The target is the DUF3622 domain-containing protein from Ferrimonas balearica.

Target sequence: MAQGKKYDFRVIENDGSWTAEIVRKISNRKSKVTQRQDGFGSEADAQAWAEQAIAGFVKQQAERNQRKATQRTEREAQALRQAAKAEQKRAERAAAMEEGFEDDFED

Starting nanobody, numbered sequentially along the chain: QVQLAESGGGLVQPGGSLRLSCSASGGIDSIFIMGWYRQAPGKQRELVASIFLFGGDGTNYADSVKGRFTISRDNVEKRVYLEMNNLKPEDTAVYYCNANVDGVDYWGQGTQVTVSS

A model of the two together, with the target as the first chain:
Amino acid sequence: MAQGKKYDFRVIENDGSWTAEIVRKISNRKSKVTQRQDGFGSEADAQAWAEQAIAGFVKQQAERNQRKATQRTEREAQALRQAAKAEQKRAERAAAMEEGFEDDFED
Amino acid sequence: QVQLAESGGGLVQPGGSLRLSCSASGGIDSIFIMGWYRQAPGKQRELVASIFLFGGDGTNYADSVKGRFTISRDNVEKRVYLEMNNLKPEDTAVYYCNANVDGVDYWGQGTQVTVSS
Repeated sequence: MAQGKKYDFRVIENDGSWTAEIVRKISNRKSKVTQRQDGFGSEADAQAWAEQAIAGFVKQQAERNQRKATQRTEREAQALRQAAKAEQKRAERAAAMEEGFEDDFED
Repeated sequence: QVQLAESGGGLVQPGGSLRLSCSASGGIDSIFIMGWYRQAPGKQRELVASIFLFGGDGTNYADSVKGRFTISRDNVEKRVYLEMNNLKPEDTAVYYCNANVDGVDYWGQGTQVTVSS
């Protein structure tokens, strides 16, 4: 089952030096290099870095999602309190208008 | 725009120690990974060490410095450090702080490290 795997990597050799690139999937057919590190002395070192970097990105995304979910719940609770307060104010205003309202002025 | 500034370079005898510092400003919430590179005269710039700023405690080192150099971070002051111990003449180079954000490399101005008797 796909876990929403958003990141992949590639390693590129240039004149005995290795570059690792982290590739983020934008769509089914489009990808973008989001991180790069060159200057590795071997393919294995570049690959190890890339795998570690992807693990870090996945972990950070999970932590960000948890924080956003918590903030959303807090904002929803606050919005509910504010809506209740606004409804109480409307009811008080409506009651005051009904007490002092004279129908003769509405014609 | 990310801006990087290095400090801490200098002249030191073999076996000595130095601590480099890199401060980052501008757009720093978007920086995931920072690294130290070095370039000796007539050689290509090479990766020395890298560290993740978020989501973990991952570090990476070139084999030539493993066990002698330590990269670390201070998230409160938004700094990255390179502690260099048991320095050798081969470590002589200009050291650069690096961040790569969305495929674009940002570099500091470089700080010279010279290991000579």

All structures and binding effects described here are computed, and none has been measured.

Round 1 introduces S50N into the binder's CDR2, and binding is predicted to stay about the same. Ser50 only grazes the target's Gln37 and Trp49. Asparagine offers a slightly longer polar side chain, but the model cannot place it reliably, so there is no new contact to point to. The starting design remains the running best.

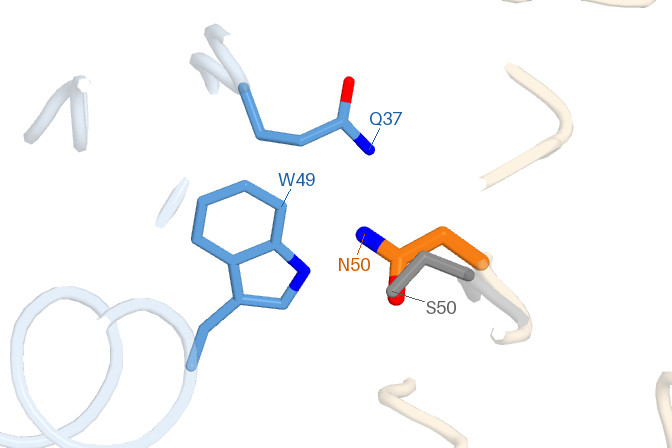
The S50N swap beside the target's Gln37 and Trp49, with the old side chain in gray, the new one in orange and target residues in blue. Only one of the repeated predictions is pictured each time, with dashes for its possible hydrogen bonds; the text counts only contacts that most of the models share.

Round 2 tries F54L, also in CDR2, and the predicted binding is no different. Phe54 rests against Gln60 on the target's helix, whereas the smaller leucine hardly reaches it. That contact appears to contribute little, and the swap is set aside.

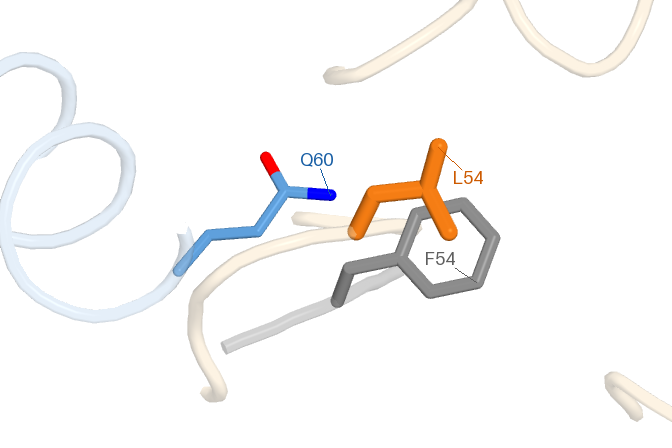
The F54L swap with the target's Gln60.

In round 3, the F32Y variant shows essentially unchanged binding in the model. Phe32, in CDR1, lies against the target's Phe57 and Gln60. Tyrosine keeps the contact with Phe57 and loses the one with Gln60, and its hydroxyl brings no evident benefit. Phe32 stays.

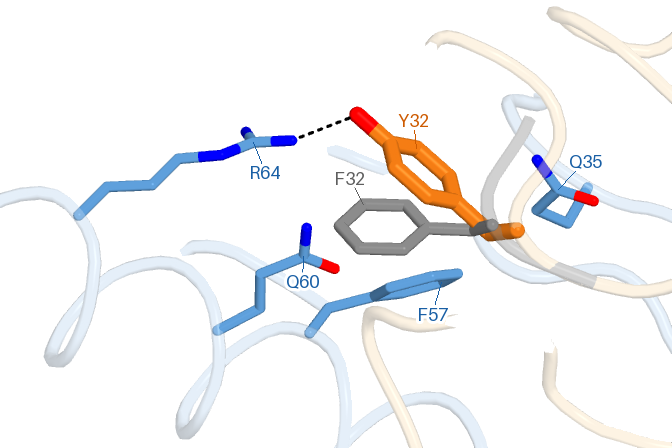
The F32Y swap among the target's Gln35, Phe57, Gln60 and Arg64.

Round 4 makes F32L, which is expected to bind on par with the running best. Like tyrosine, leucine holds on to the target's Phe57 and lets go of Gln60. An aliphatic side chain seems to cover this hydrophobic spot about as well as a ring does. The swap is not kept.

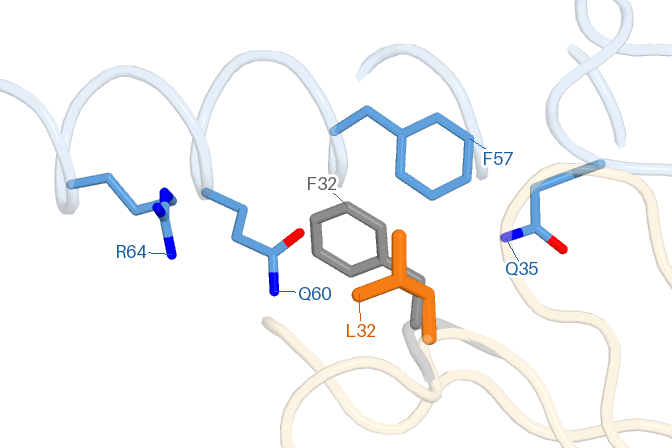
The F32L swap among the target's Gln35, Phe57, Gln60 and Arg64.

Round 5 introduces F52L into CDR2, which lowers the predicted affinity. Phe52 sits against Gln52 and Ala53 on the target's helix, and the leucine's position is uncertain. Alanine's small side chain leaves room for a broad ring to lie close to a helix, and a branched leucine may fill that space less well. Phe52 is retained.

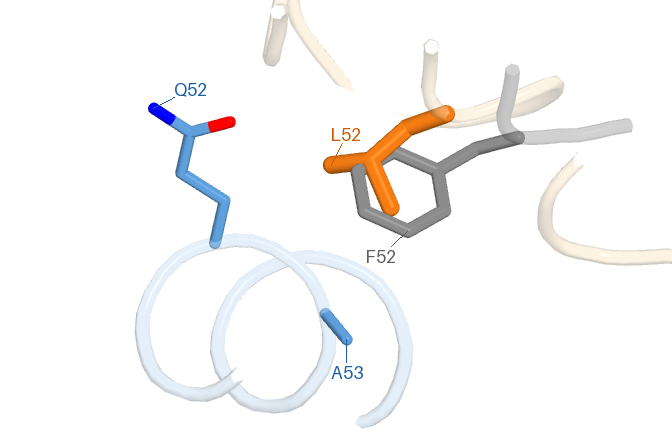
The F52L swap with the target's Gln52 and Ala53.

Round 6 combines F32L with D57G in CDR2, and binding is predicted to weaken. Neither new residue can be located with confidence. Phe32 had contacted the target's Phe57 and Gln60, while the binder's Asp57 had no lasting contact. Since F32L alone is neutral, the cost probably comes from D57G or from the pairing. Glycine could loosen the loop, but the contacts do not settle this. Both swaps are dropped.

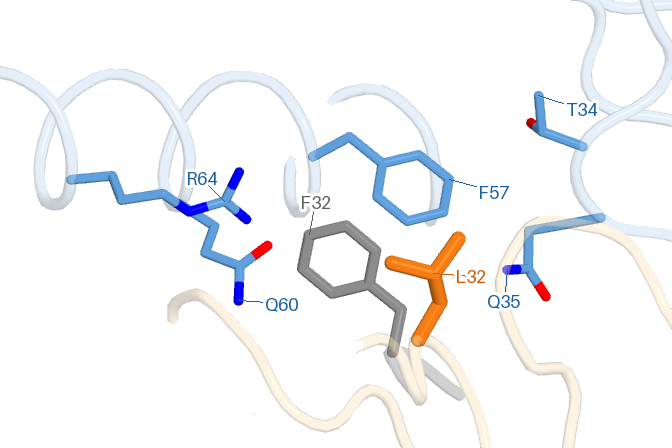
F32L, with the variant laid onto the earlier design's pose, near the target's Thr34, Gln35, Phe57, Gln60 and Arg64.

Round 7 tests F32V, and the computed binding is no different. Valine preserves the contacts with the target's Phe57 and Gln60. Elsewhere, the binder's Phe54 now meets the target's Glu63, and the binder's Asp102 forms a salt bridge with the target's Arg24. These additions yield no net gain, and the running best stands.

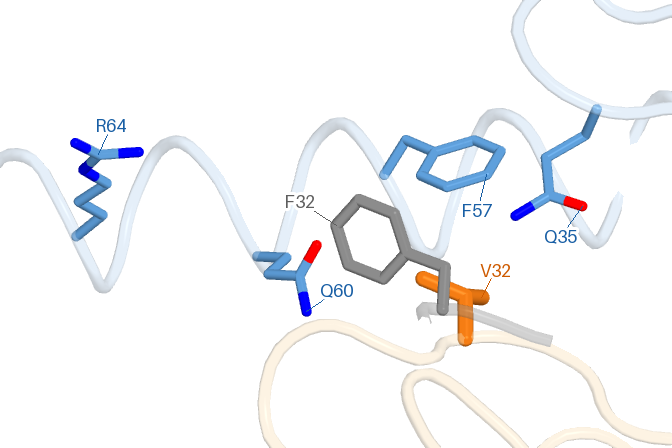
The F32V swap among the target's Gln35, Phe57, Gln60 and Arg64.

In round 8, the I28T variant shows about the same predicted binding. Ile28, in CDR1, makes no consistent contact with the target, and the threonine is not reliably placed. A change in polarity away from the interface would be expected to matter little. Ile28 stays.

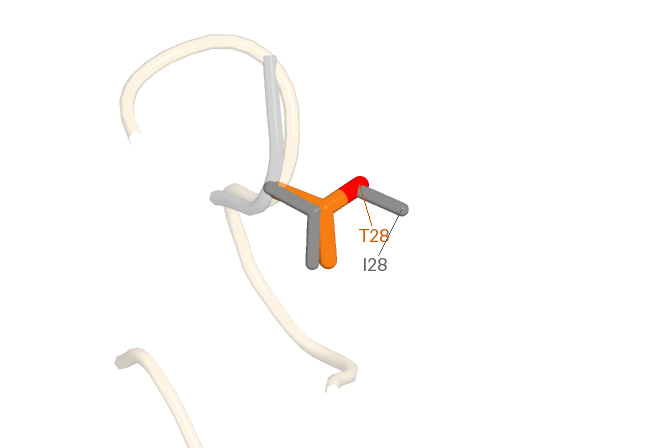
I28T, with the variant laid onto the earlier design's pose and no target residue close enough to draw.

Round 9 makes I33M in CDR1, with binding expected to match the running best. Ile33 leans on the target's Trp49. Methionine is also hydrophobic and might serve the same purpose, although the model leaves its position unresolved. The swap is not carried forward.

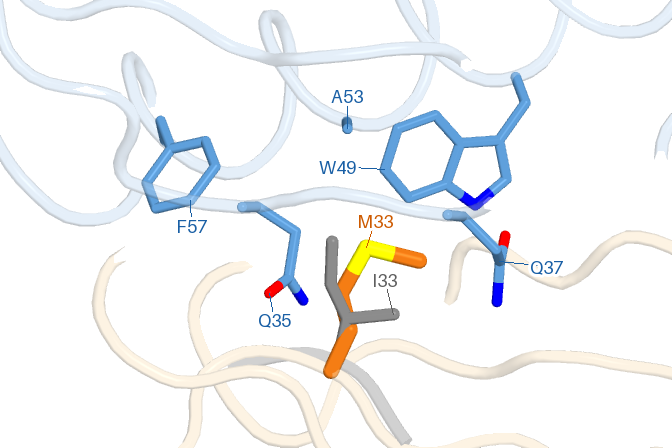
The I33M swap among the target's Gln35, Gln37, Trp49, Ala53 and Phe57.

Round 10 introduces G103R into CDR3 and lowers the computed affinity. Gly103 skims the target's strand from Val33 to Arg36, and no dependable arrangement emerges for the arginine. With the target's Lys32 and Arg36 along this strand, an added positive charge may be unwelcome. The swap is discarded.

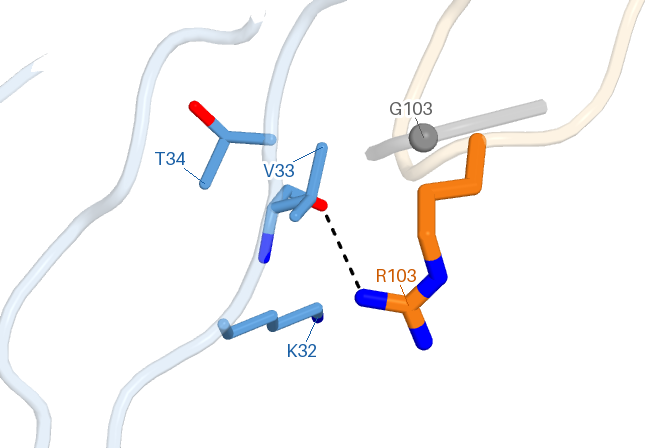
The G103R swap beside the target's Lys32, Val33 and Thr34.

If S50R is introduced, as in round 11, binding is predicted to weaken. Ser50 has only light contact with the target's Gln37 and Trp49, and the arginine's placement is unclear. Given that neutral asparagine is tolerated here, the difficulty may lie in burying a long, charged side chain next to the tryptophan. The running best is unchanged.

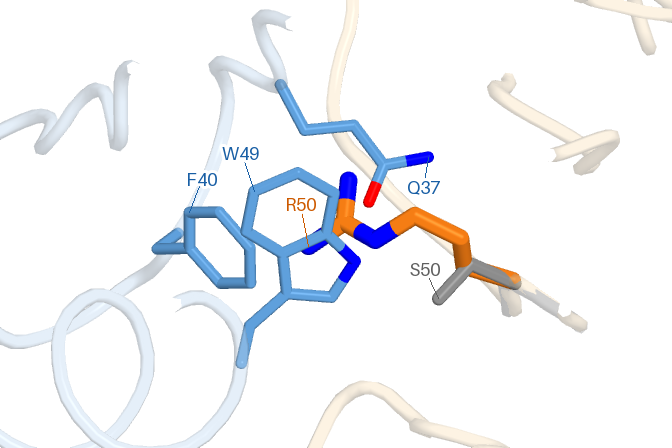
S50R, with the variant laid onto the earlier design's pose, near the target's Gln37, Phe40 and Trp49.

Round 12 tries D102Y in CDR3, and the model has it binding worse. Asp102 forms a salt bridge with the target's Lys32. Tyrosine cannot supply that negative charge, which plausibly explains the loss, though its own contacts remain uncertain. Asp102 is kept.

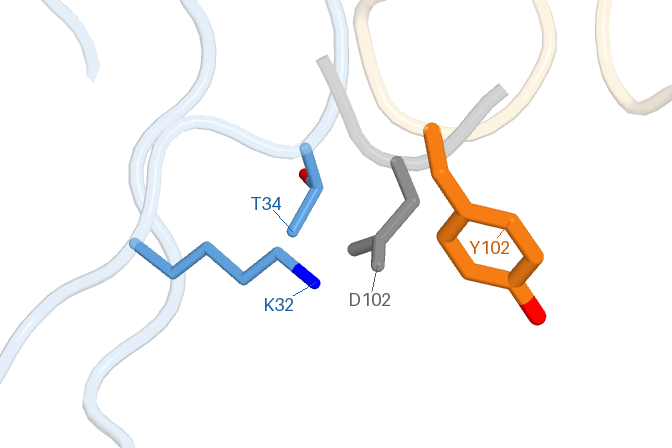
The D102Y swap with the target's Lys32 and Thr34.

In round 13, the variant carrying F32L and G55T shows about the same predicted binding. Phe32 had contacted the target's Phe57 and Gln60, while Gly55, in CDR2, only brushed Gln60 and Glu63. Neither replacement is placed with confidence. As F32L is neutral by itself, the threonine seems to make little difference, and neither swap is adopted.

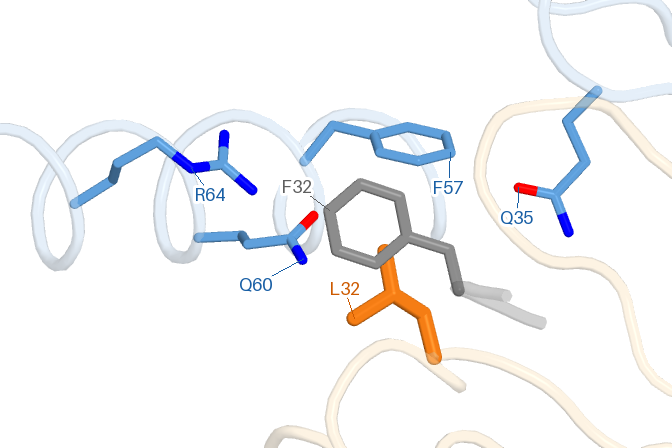
The F32L swap of this pair, among the target's Gln35, Phe57, Gln60 and Arg64.

Round 14 makes I33T, which is expected to bind more strongly than the running best. Threonine gives up isoleucine's close contact with the target's Trp49 and only lightly touches that residue and Gln37. The gains appear elsewhere: the binder's Phe32 now meets the target's Gln35, and its framework Leu47 forms a backbone-to-backbone hydrogen bond with the target's Gly39. A smaller, polar residue may let the binder settle closer to the strand, which neither isoleucine nor methionine would encourage. This variant becomes the running best.

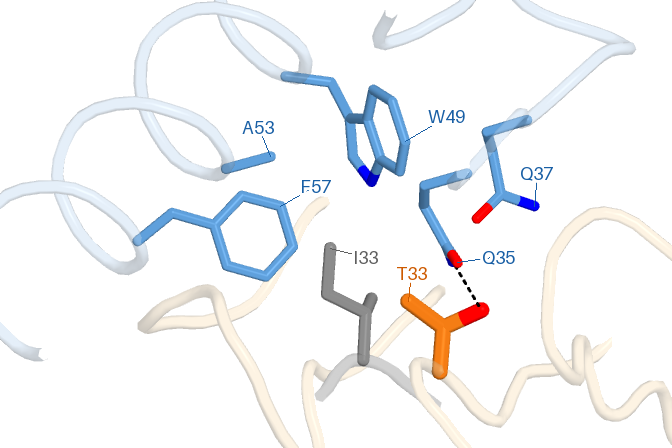
The I33T swap among the target's Gln35, Gln37, Trp49, Ala53 and Phe57.

Round 15 introduces S50Y and T59H together into CDR2, and they raise the predicted affinity. Where Ser50 only grazed the target's Gln37 and Trp49, Tyr50 fits against Phe40 and Trp49 and hydrogen-bonds to Gln52. His59 stays in faint contact with the target's Gln52, as Thr59 was, and the binder's Asn60 loses its contact with Trp49.

Tyrosine offers an uncharged ring to the aromatic pair and a hydroxyl to the glutamine, a combination that asparagine and arginine lack. That is an appealing explanation, but neither swap is tested alone, so the credit belongs to the pair. Both join I33T in the running best.

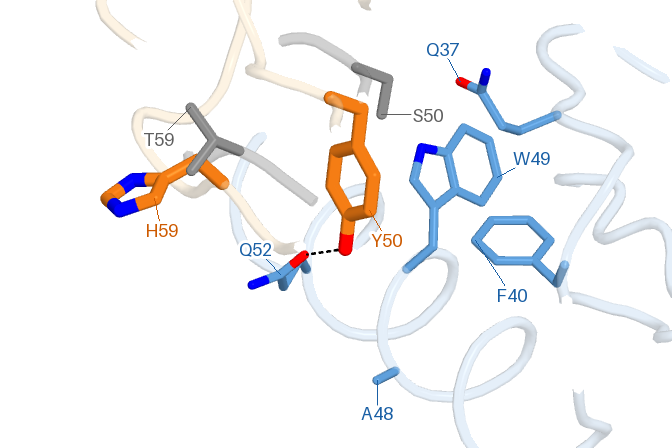
The S50Y and T59H swaps with the target's Gln37, Phe40, Ala48, Trp49 and Gln52.

With G103M introduced in round 16, binding is predicted to improve. Gly103 makes only glancing contact with the target's Thr34 and Gln35, whereas methionine lies along Val33, Thr34, Gln35 and Arg36. The binder's His59 also gains a hydrogen bond, involving backbone, to the target's Gln52. Methionine is long and flexible like arginine but uncharged, so it probably covers this strand without electrostatic cost, although arginine was tried in an earlier design. G103M is added to the running best.

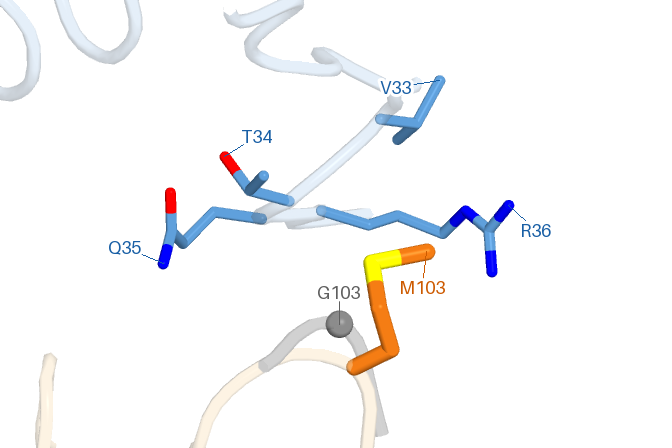
The G103M swap along the target's Val33, Thr34, Gln35 and Arg36.

Round 17 tests T33Y, and the predicted binding is far worse. In the running best, Thr33 now hydrogen-bonds to the target's Gln37. Tyrosine instead bonds to the backbone of Arg36 and presses against Gln37 and Trp49. Meanwhile, the binder's Tyr37 loses its hydrogen bond to Gln37, and its Tyr50 no longer nestles against the target's Gln52. The bulky ring seems to make its own contacts at the expense of its neighbors. Thr33 stays.

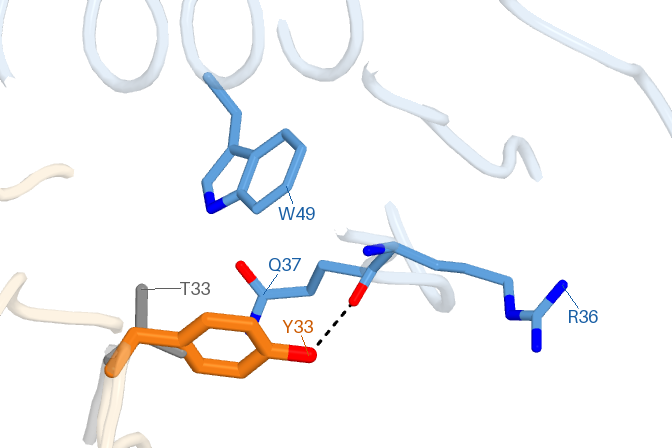
The T33Y swap with the target's Arg36, Gln37 and Trp49.

In round 18, the F52G variant shows greatly reduced binding in the model. Phe52 by now covers the target's Trp49, Gln52 and Ala53. Glycine removes the side chain altogether, and the model gives no trustworthy picture of the site afterward. Together with the loss on F52L, this suggests that the ring is an anchor on the helix. The swap is rejected.

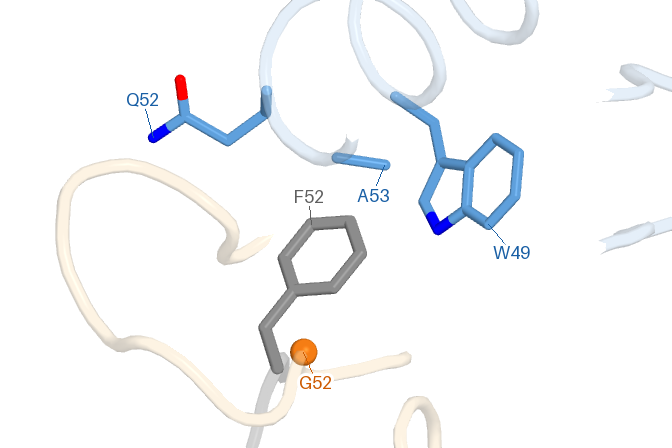
The F52G swap with the target's Trp49, Gln52 and Ala53.

The best design overall comes from round 16 and carries I33T, S50Y, T59H and G103M. It is predicted to bind far better than the starting design, with moderate confidence in the modelled interface.

Final sequence: QVQLAESGGGLVQPGGSLRLSCSASGGIDSIFTMGWYRQAPGKQRELVAYIFLFGGDGHNYADSVKGRFTISRDNVEKRVYLEMNNLKPEDTAVYYCNANVDMVDYWGQGTQVTVSS

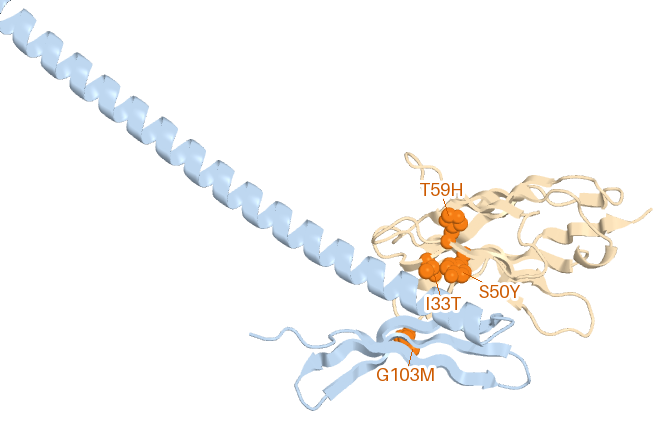
The whole final complex, with the target in pale blue, the binder in pale orange and the side chains that differ from the start as orange spheres.

Against this target, the predictions favor aromatic side chains in CDR2, facing the helix and the neighboring Phe40. The binder's Phe52 covers the target's Trp49, Gln52 and Ala53, and both smaller replacements do worse. Tyr50, favored together with His59, reaches the target's Phe40, Trp49 and Gln52. Binder position 32 is more forgiving, with phenylalanine, tyrosine, leucine and valine all able to meet the target's Phe57. Position 54 accepts leucine as readily as phenylalanine.

Along the target's strand, the predictions favor a small hydrogen-bonding residue at binder position 33, facing Gln37, and a long, uncharged one at 103, covering Val33 through Arg36. The framework also contributes in the final model, though no round varies it. Its Tyr37 hydrogen-bonds to the target's Gln37 and Asp38, Arg45 forms a salt bridge with Asp38, Leu47 pairs with the backbone of Gly39, and Gln44 bonds to the backbone of Asp15. The binder's Asp63 sits close to the like-charged Asp45 of the target, a possible liability that remains untested.

The predictions argue against arginine at binder positions 50 and 103, a bulky ring at 33, and a smaller side chain at 52. They also disfavor D57G paired with F32L, and tyrosine in place of Asp102, although that aspartate's salt bridge with the target's Lys32 is not among the final model's contacts.